Target, a DinB-like domain-containing protein: MRPARNDYADYYQQYIDLVEGEDILNILSSLNKEISDVSNSFPQSKGNYSYAPGKWSVKEVIGHMMDTDRIFAYRALAIARGEKQPLPSFNQDDYVKNGKFNLRELSDLTYEYRLLRESNILLFKGFDQSVYSNRGIAAEREVTVLALMWMIAGHQKHHLNILREKYLQ

Starting nanobody, numbered sequentially along the chain: DVQLVESGGGLVQAGGSLRLSCAASGFTIDDYTVYWGRQAPGKGREWVSGITDIYGNPAYASSVKGRFTISRDNAKNTLYLQMNNLKPEDTALYYCARLDDDDFFREYWGQGTQVTVSS

Folding the sequences together gives this model.
Amino acid sequence: MRPARNDYADYYQQYIDLVEGEDILNILSSLNKEISDVSNSFPQSKGNYSYAPGKWSVKEVIGHMMDTDRIFAYRALAIARGEKQPLPSFNQDDYVKNGKFNLRELSDLTYEYRLLRESNILLFKGFDQSVYSNRGIAAEREVTVLALMWMIAGHQKHHLNILREKYLQ
Amino acid sequence: DVQLVESGGGLVQAGGSLRLSCAASGFTIDDYTVYWGRQAPGKGREWVSGITDIYGNPAYASSVKGRFTISRDNAKNTLYLQMNNLKPEDTALYYCARLDDDDFFREYWGQGTQVTVSS
């Protein structure tokens, strides 16, 4: 089941449209396998590689994807549990800067990302389908529990495409 | 400095066509997600069509799908919107935008170009 157009901020349509299919839990599981496949395409020595000045390294892109998965999953959890308070945005550049991902091994980041994804899939499997339409405010935009699951998938697809197209050349 | 300059708007009769352009400077257009939005009088902004950075996969609001075509020319650093079979409800200020942050809704916008569709 795909989210309705008013379940997420309009600009996220571009990311959600990158994701084909209807079964979000199977989609997220397949994307977990892609994390390993893309990471394994980089030698360990390329983990700190950036394709241009000012761009994130391979490790920093992966770290950003993990940060976003944690935050979007927390939003899904909170809204599924009835949270009424607006949930804050985050500044991705600050998070990457303070995350110090270049000091870690690429294989360690990849392993953490796989485990995080498995944990989030189990969290989402535990949601009763009646909460999928629960609506909350995150980053000053309305969003549903279902939309956040799809946003995780679309966000990952976007950054994996960038890693393939700009970093593997 | 990031700049987005729209052009190509105007007055057109229903059923007509227009092609909008958005010239980008200060950044490379295929490094970012870019889109066209519009704002009708007395209404909020509405996302119309967008292209993700590398793969260039277009997406469209349901109200324009099949009538509008987004494209970009990376050599000219320019985003385009071909609008066919225009309807009075397409009347709006059309702007292009660049998304800078996946969550912290930061956009750079042009000044827009007016499209007016008469019946």

Every structure and binding outcome here is a computed prediction, not a measurement.

## Variant 1

Where does T52L+I54K+D101L land relative to the starting design?

Result: Far below it in predicted binding, so the start remains the incumbent. Originally, T52 in CDR2 rests on target Q14, I54 on target E165 and K166, and D101 in CDR3 on target Q92. The variant has no reliable pose, and no single substitution can be blamed.

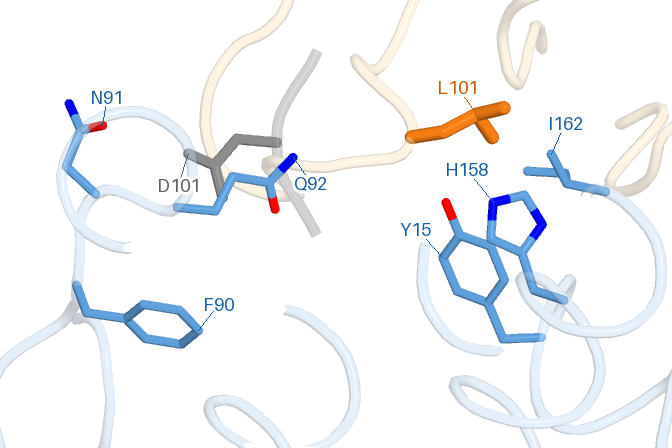
D101L overlaid on the earlier pose near target F90 and Q92, with the old side chain gray, the new orange and target residues blue. The close-ups each come from a single predicted structure, whose polar contacts are dashed; the discussion ignores those that don't recur across predictions.

## Variant 2

Does Y32D+I54K weaken or strengthen binding?

Result: It is predicted to weaken it. Y32 in CDR1 only grazes target K55. Lysine at binder position 54 might be repelled by target K166, but the new pose is too uncertain to tell.

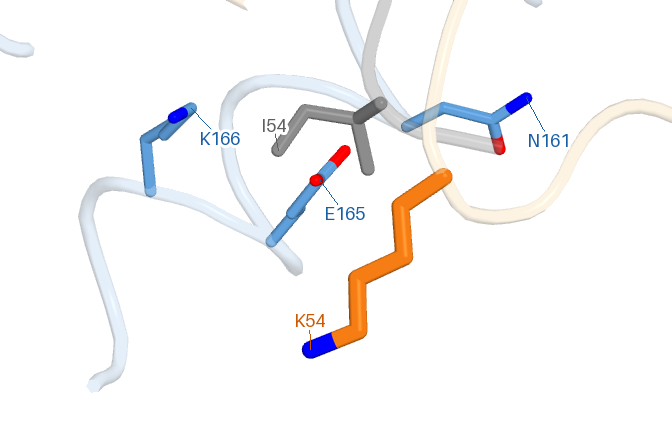
I54K beside target N161, E165 and K166.

## Variant 3

Would the nanobody bind better or worse after I54M+L99M?

Result: Neither; predicted binding is similar, and the incumbent stays. M54 keeps target K166 and trades E165 for I162, while M99 in CDR3 meets target Y11 as leucine does. Both swaps preserve a hydrophobic side chain, which may explain the tolerance.

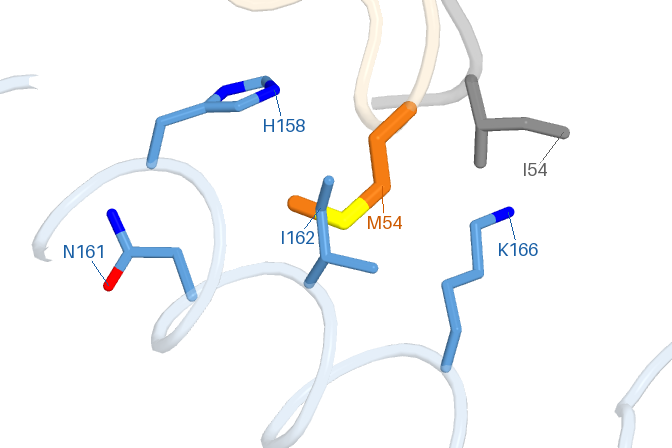
I54M near target I162 and K166, with the old binder overlaid on the new pose.

## Variant 4

Is Y55T+D102F a help, a hindrance or neither?

Result: Neither, by prediction, so it is not kept. In CDR3, F102 exchanges aspartate's hydrogen bonds to target H64, H155 and H159 for packing among Y12, Y15, T68, F72, M151 and H155. In CDR2, the shorter T55 loses tyrosine's hydrogen bond to target E165. A gain and a loss may cancel.

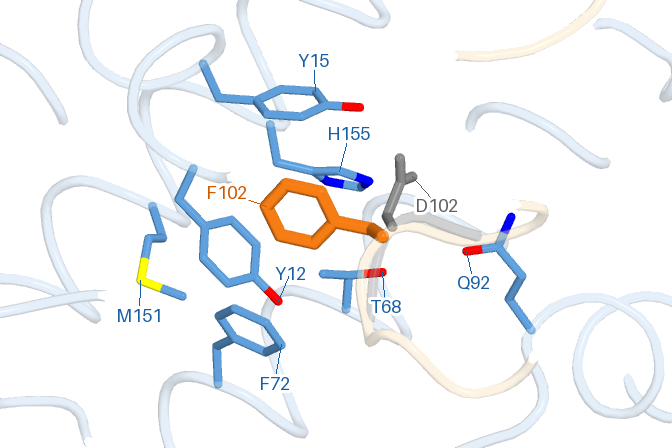
D102F among target Y12, Y15, F72 and H155.

## Variant 5

Is T52R+I54F+Y55S likely to harm binding?

Result: Yes, harm is predicted. The original CDR2 residues lie against target Q14, N161, E165 and K166. Enlarging two while removing the third's ring may spoil the fit, though no dependable pose shows how.

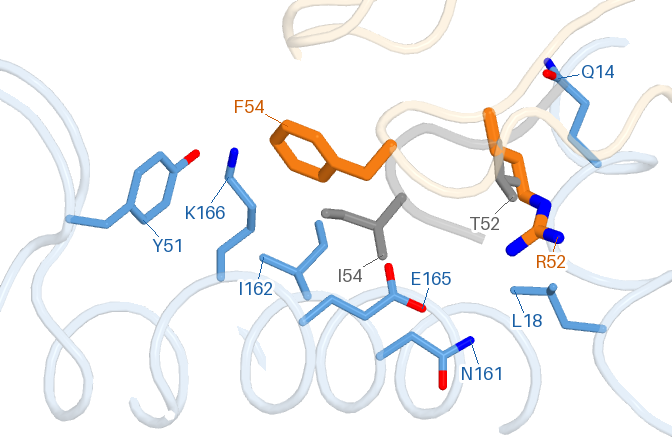
T52R+I54F near target Q14, E165 and K166.

## Variant 6

Where does D103V land relative to the incumbent?

Result: Below it in predicted binding. D103 in CDR3 forms a salt bridge with target R75 and a hydrogen bond to the backbone of target F90. Valine's side chain can make neither, a plausible reason for the drop, although the variant cannot be placed confidently.

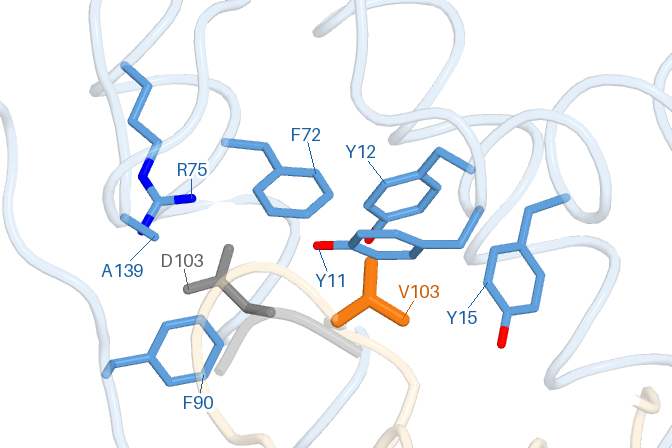
D103V beside target R75 and F90.

## Variant 7

Does F104L weaken or strengthen binding?

Result: It strengthens predicted binding and becomes the incumbent. F104 in CDR3 has no consistent target contact, whereas L104 settles against F90 and N91 in a target loop. The smaller, branched side chain probably fits there more easily. In CDR1, D30 also gains a salt bridge to target K166, and D31 a hydrogen bond to target Y51.

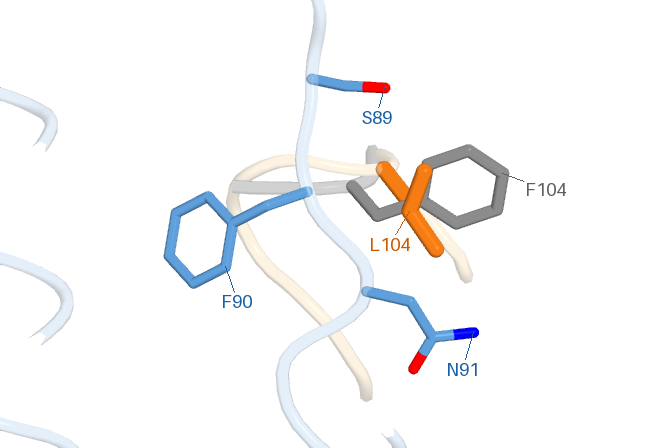
F104L beside target S89, F90 and N91.

## Variant 8

Would the nanobody bind better or worse after D53E+I54Y+F105I?

Result: Better, as modelled, and all three carry forward. Position 53 leaves target L18 and N161 to hydrogen-bond with H158 and lie against I162, perhaps through glutamate's longer reach. Y54 retains the packing on target E165 and K166 and adds a hydrogen bond to E165's backbone. In CDR3, I105 gives up most of phenylalanine's contact with target Y11 and R141. The credit cannot be divided.

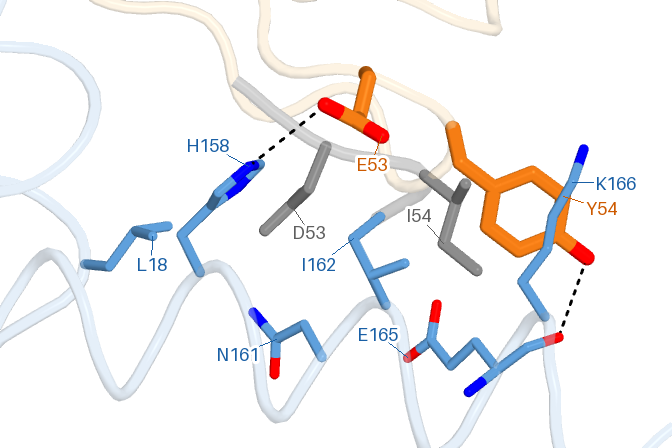
D53E+I54Y near target H158, I162 and E165.

## Variant 9

What is the verdict on Y55N+D103W: help, hindrance or neither?

Result: A large predicted hindrance, with no trustworthy pose. The incumbent's Y55 lies across target L18, H158, N161 and I162, a surface asparagine probably cannot cover. Tryptophan at binder position 103, like valine, removes the charge that pairs with target R75.

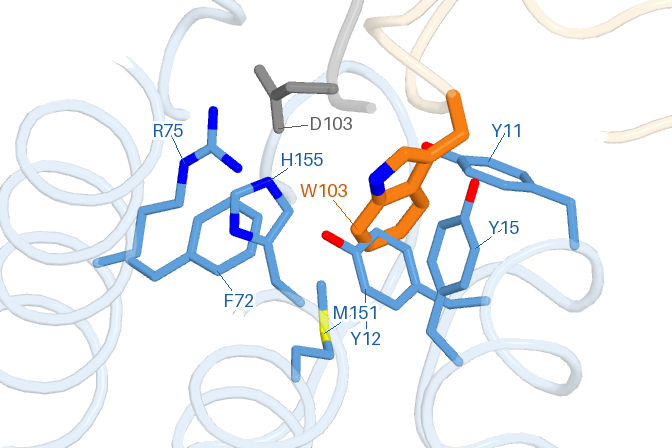
D103W overlaid on the earlier pose near target F72 and R75.

## Variant 10

Is G50T+A59Y likely to harm binding?

Result: Yes, severe harm is predicted. In CDR2, G50 just brushes target Q14, and A59 sits against target Q13 and Q14. Larger side chains may crowd this helix, but their placement is uncertain.

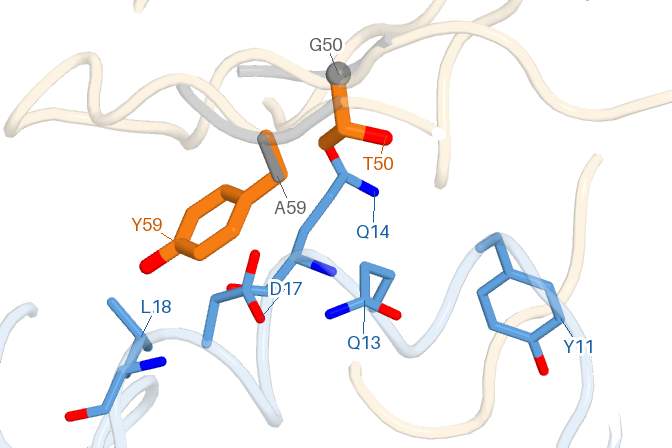
G50T+A59Y overlaid on the earlier pose near target Q13 and Q14.

## Variant 11

Where does T52H+Y55S+D102F land relative to the incumbent?

Result: Far below it in predicted binding. H52 adds a hydrogen bond to target Q14's backbone, and F102 again occupies the target's aromatic pocket. S55, however, only skims target L18, losing tyrosine's broad packing and its hydrogen bond to target H158. That loss is a possible cause, though it is not tested alone.

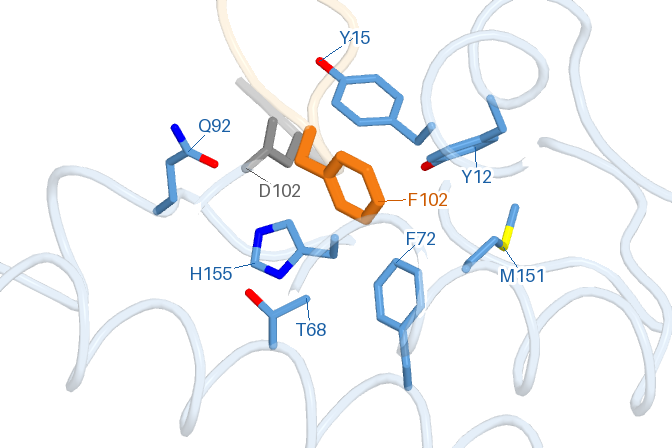
D102F among target Y12, Y15, T68 and F72.

## Variant 12

Does E53Y+Y54W+D101N weaken or strengthen binding?

Result: It greatly weakens predicted binding. The replaced residues hydrogen-bond to target H158 and the backbones of E165 and Q92, respectively. Bulkier rings in CDR2 could disrupt that arrangement, but without a reliable pose the cause stays open.

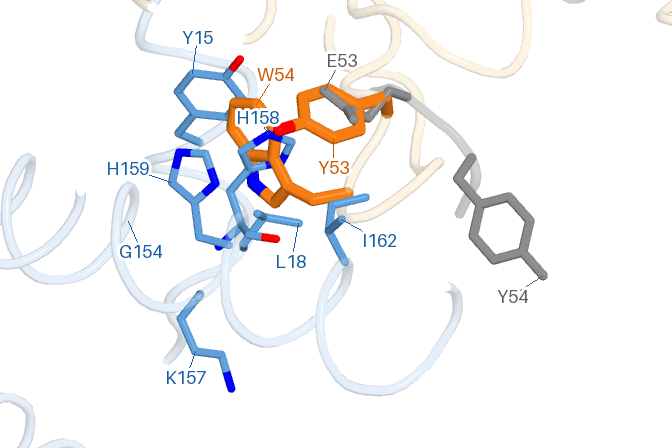
E53Y+Y54W overlaid on the earlier pose near target L18, H158 and I162.

## Variant 13

Would the nanobody bind better or worse after T52H alone?

Result: Much worse, according to the prediction. T52 nestles against target Q14 and Y15, and the histidine variant finds no convincing pose. The larger ring may be hard to accommodate with the rest of this incumbent unchanged.

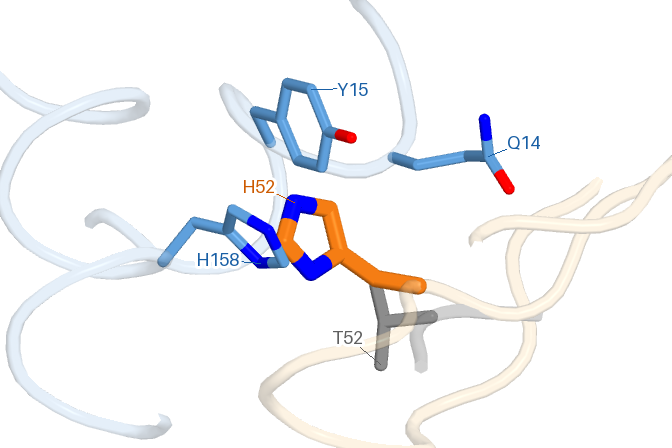
T52H overlaid on the earlier pose near target Q14, Y15 and H158.

## Variant 14

Is G50N+E53L+N57F a help, a hindrance or neither?

Result: A large hindrance to predicted binding. Leucine cannot reproduce E53's hydrogen bond to target H158, and the other CDR2 substitutions add bulk where G50 approaches target Q14 and N57 meets target L18. Either effect could matter, and the new contacts are unresolved.

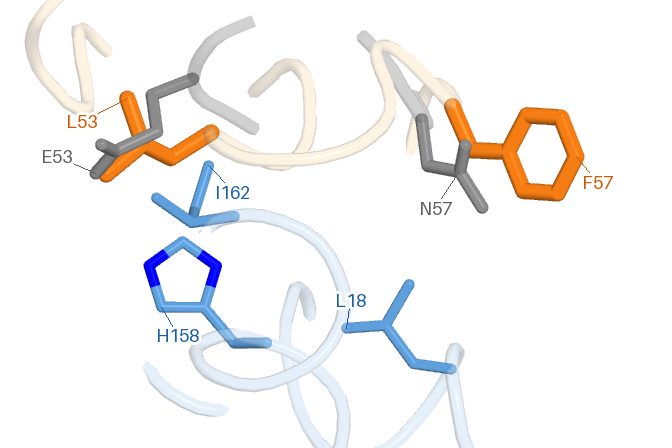
E53L+N57F overlaid on the earlier pose near target L18, H158 and I162.

## Variant 15

Is Y54G+P58T likely to harm binding?

Result: No, it is predicted to help, and it becomes the incumbent. G54 loses most of tyrosine's contact with target E165 and K166, while position 58 makes no steady contact before or after. Binder D30 regains its salt bridge to target K166, but D31 loses its own to target K55. These contacts do not explain the gain; a more flexible CDR2 might.

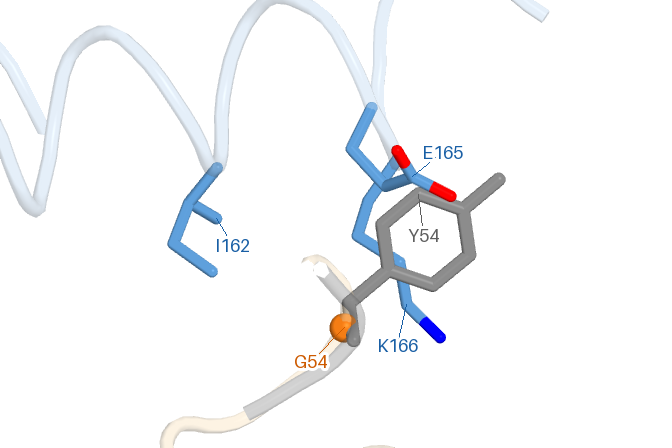
Y54G beside target I162, E165 and K166.

## Variant 16

Where does I105S land relative to the incumbent?

Result: On par in predicted binding, so I105 stays. Both side chains only graze target R141, which may be why exchanging a hydrophobic residue for a small polar one matters little.

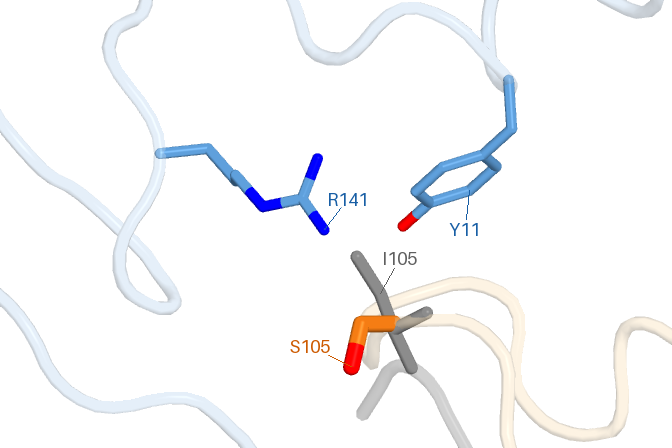
I105S near target Y11 and R141.

## Variant 17

Does T52H+D102F weaken or strengthen binding?

Result: It strengthens predicted binding, and both substitutions are kept. Where T52 rests on target Y15, H52 also reaches Q14 and L18 and hydrogen-bonds to Q14's backbone. F102 trades aspartate's bonds to the target histidines for the largely hydrophobic pocket around target Y12, Y15, F72 and M151. Unlike variant 11, this binder retains Y55 and carries G54 and T58, so the pair's benefit appears to depend on its surroundings.

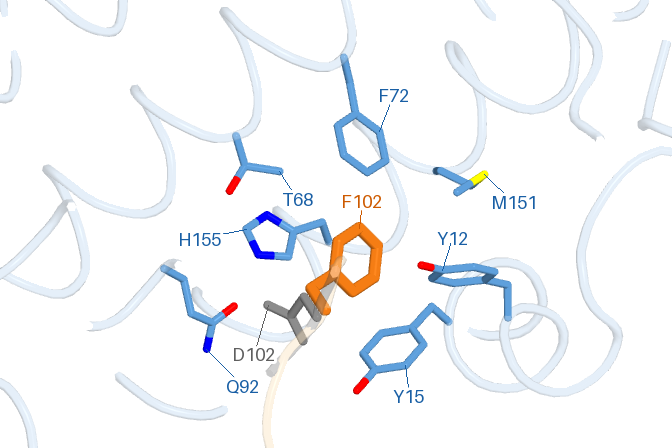
D102F among target Y12, Y15, F72 and M151.

## What does this target want from a binder?

The best design, predicted to bind far better than the start, carries T52H+D53E+I54G+P58T+D102F+F104L+F105I: DVQLVESGGGLVQAGGSLRLSCAASGFTIDDYTVYWGRQAPGKGREWVSGIHEGYGNTAYASSVKGRFTISRDNAKNTLYLQMNNLKPEDTALYYCARLDDFDLIREYWGQGTQVTVSS

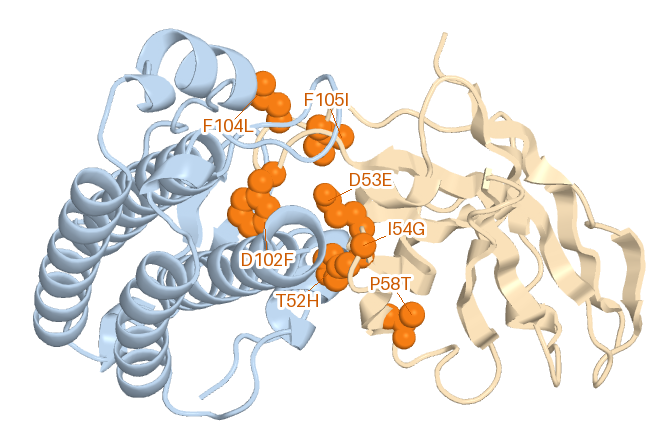
The final complex, with the target pale blue, the binder pale orange and side chains that differ from the start as orange spheres.

In CDR3, the predictions favor an acidic D103 facing target R75 and an aliphatic L104 against target F90 and N91, both supported by single substitutions. They favor aromatic F102 in the target pocket together with H52 on the Q14–L18 helix, in a binder that also has G54, Y55 and T58. Position 105 accepts isoleucine or serine.

In CDR2, they favor E53 and aromatic Y55 against target H158 and I162, while position 54 needs no large side chain. Framework W47, never varied, supports the interface along target D10, Y11, Q13 and Q14.

The predictions argue against removing the charge at 103 or introducing H52 alone. With less certainty, because the substitutions come in groups, they also disfavor bulk at 50 and 59, hydrophobic replacements for E53, lysine at 54, and serine or asparagine at 55.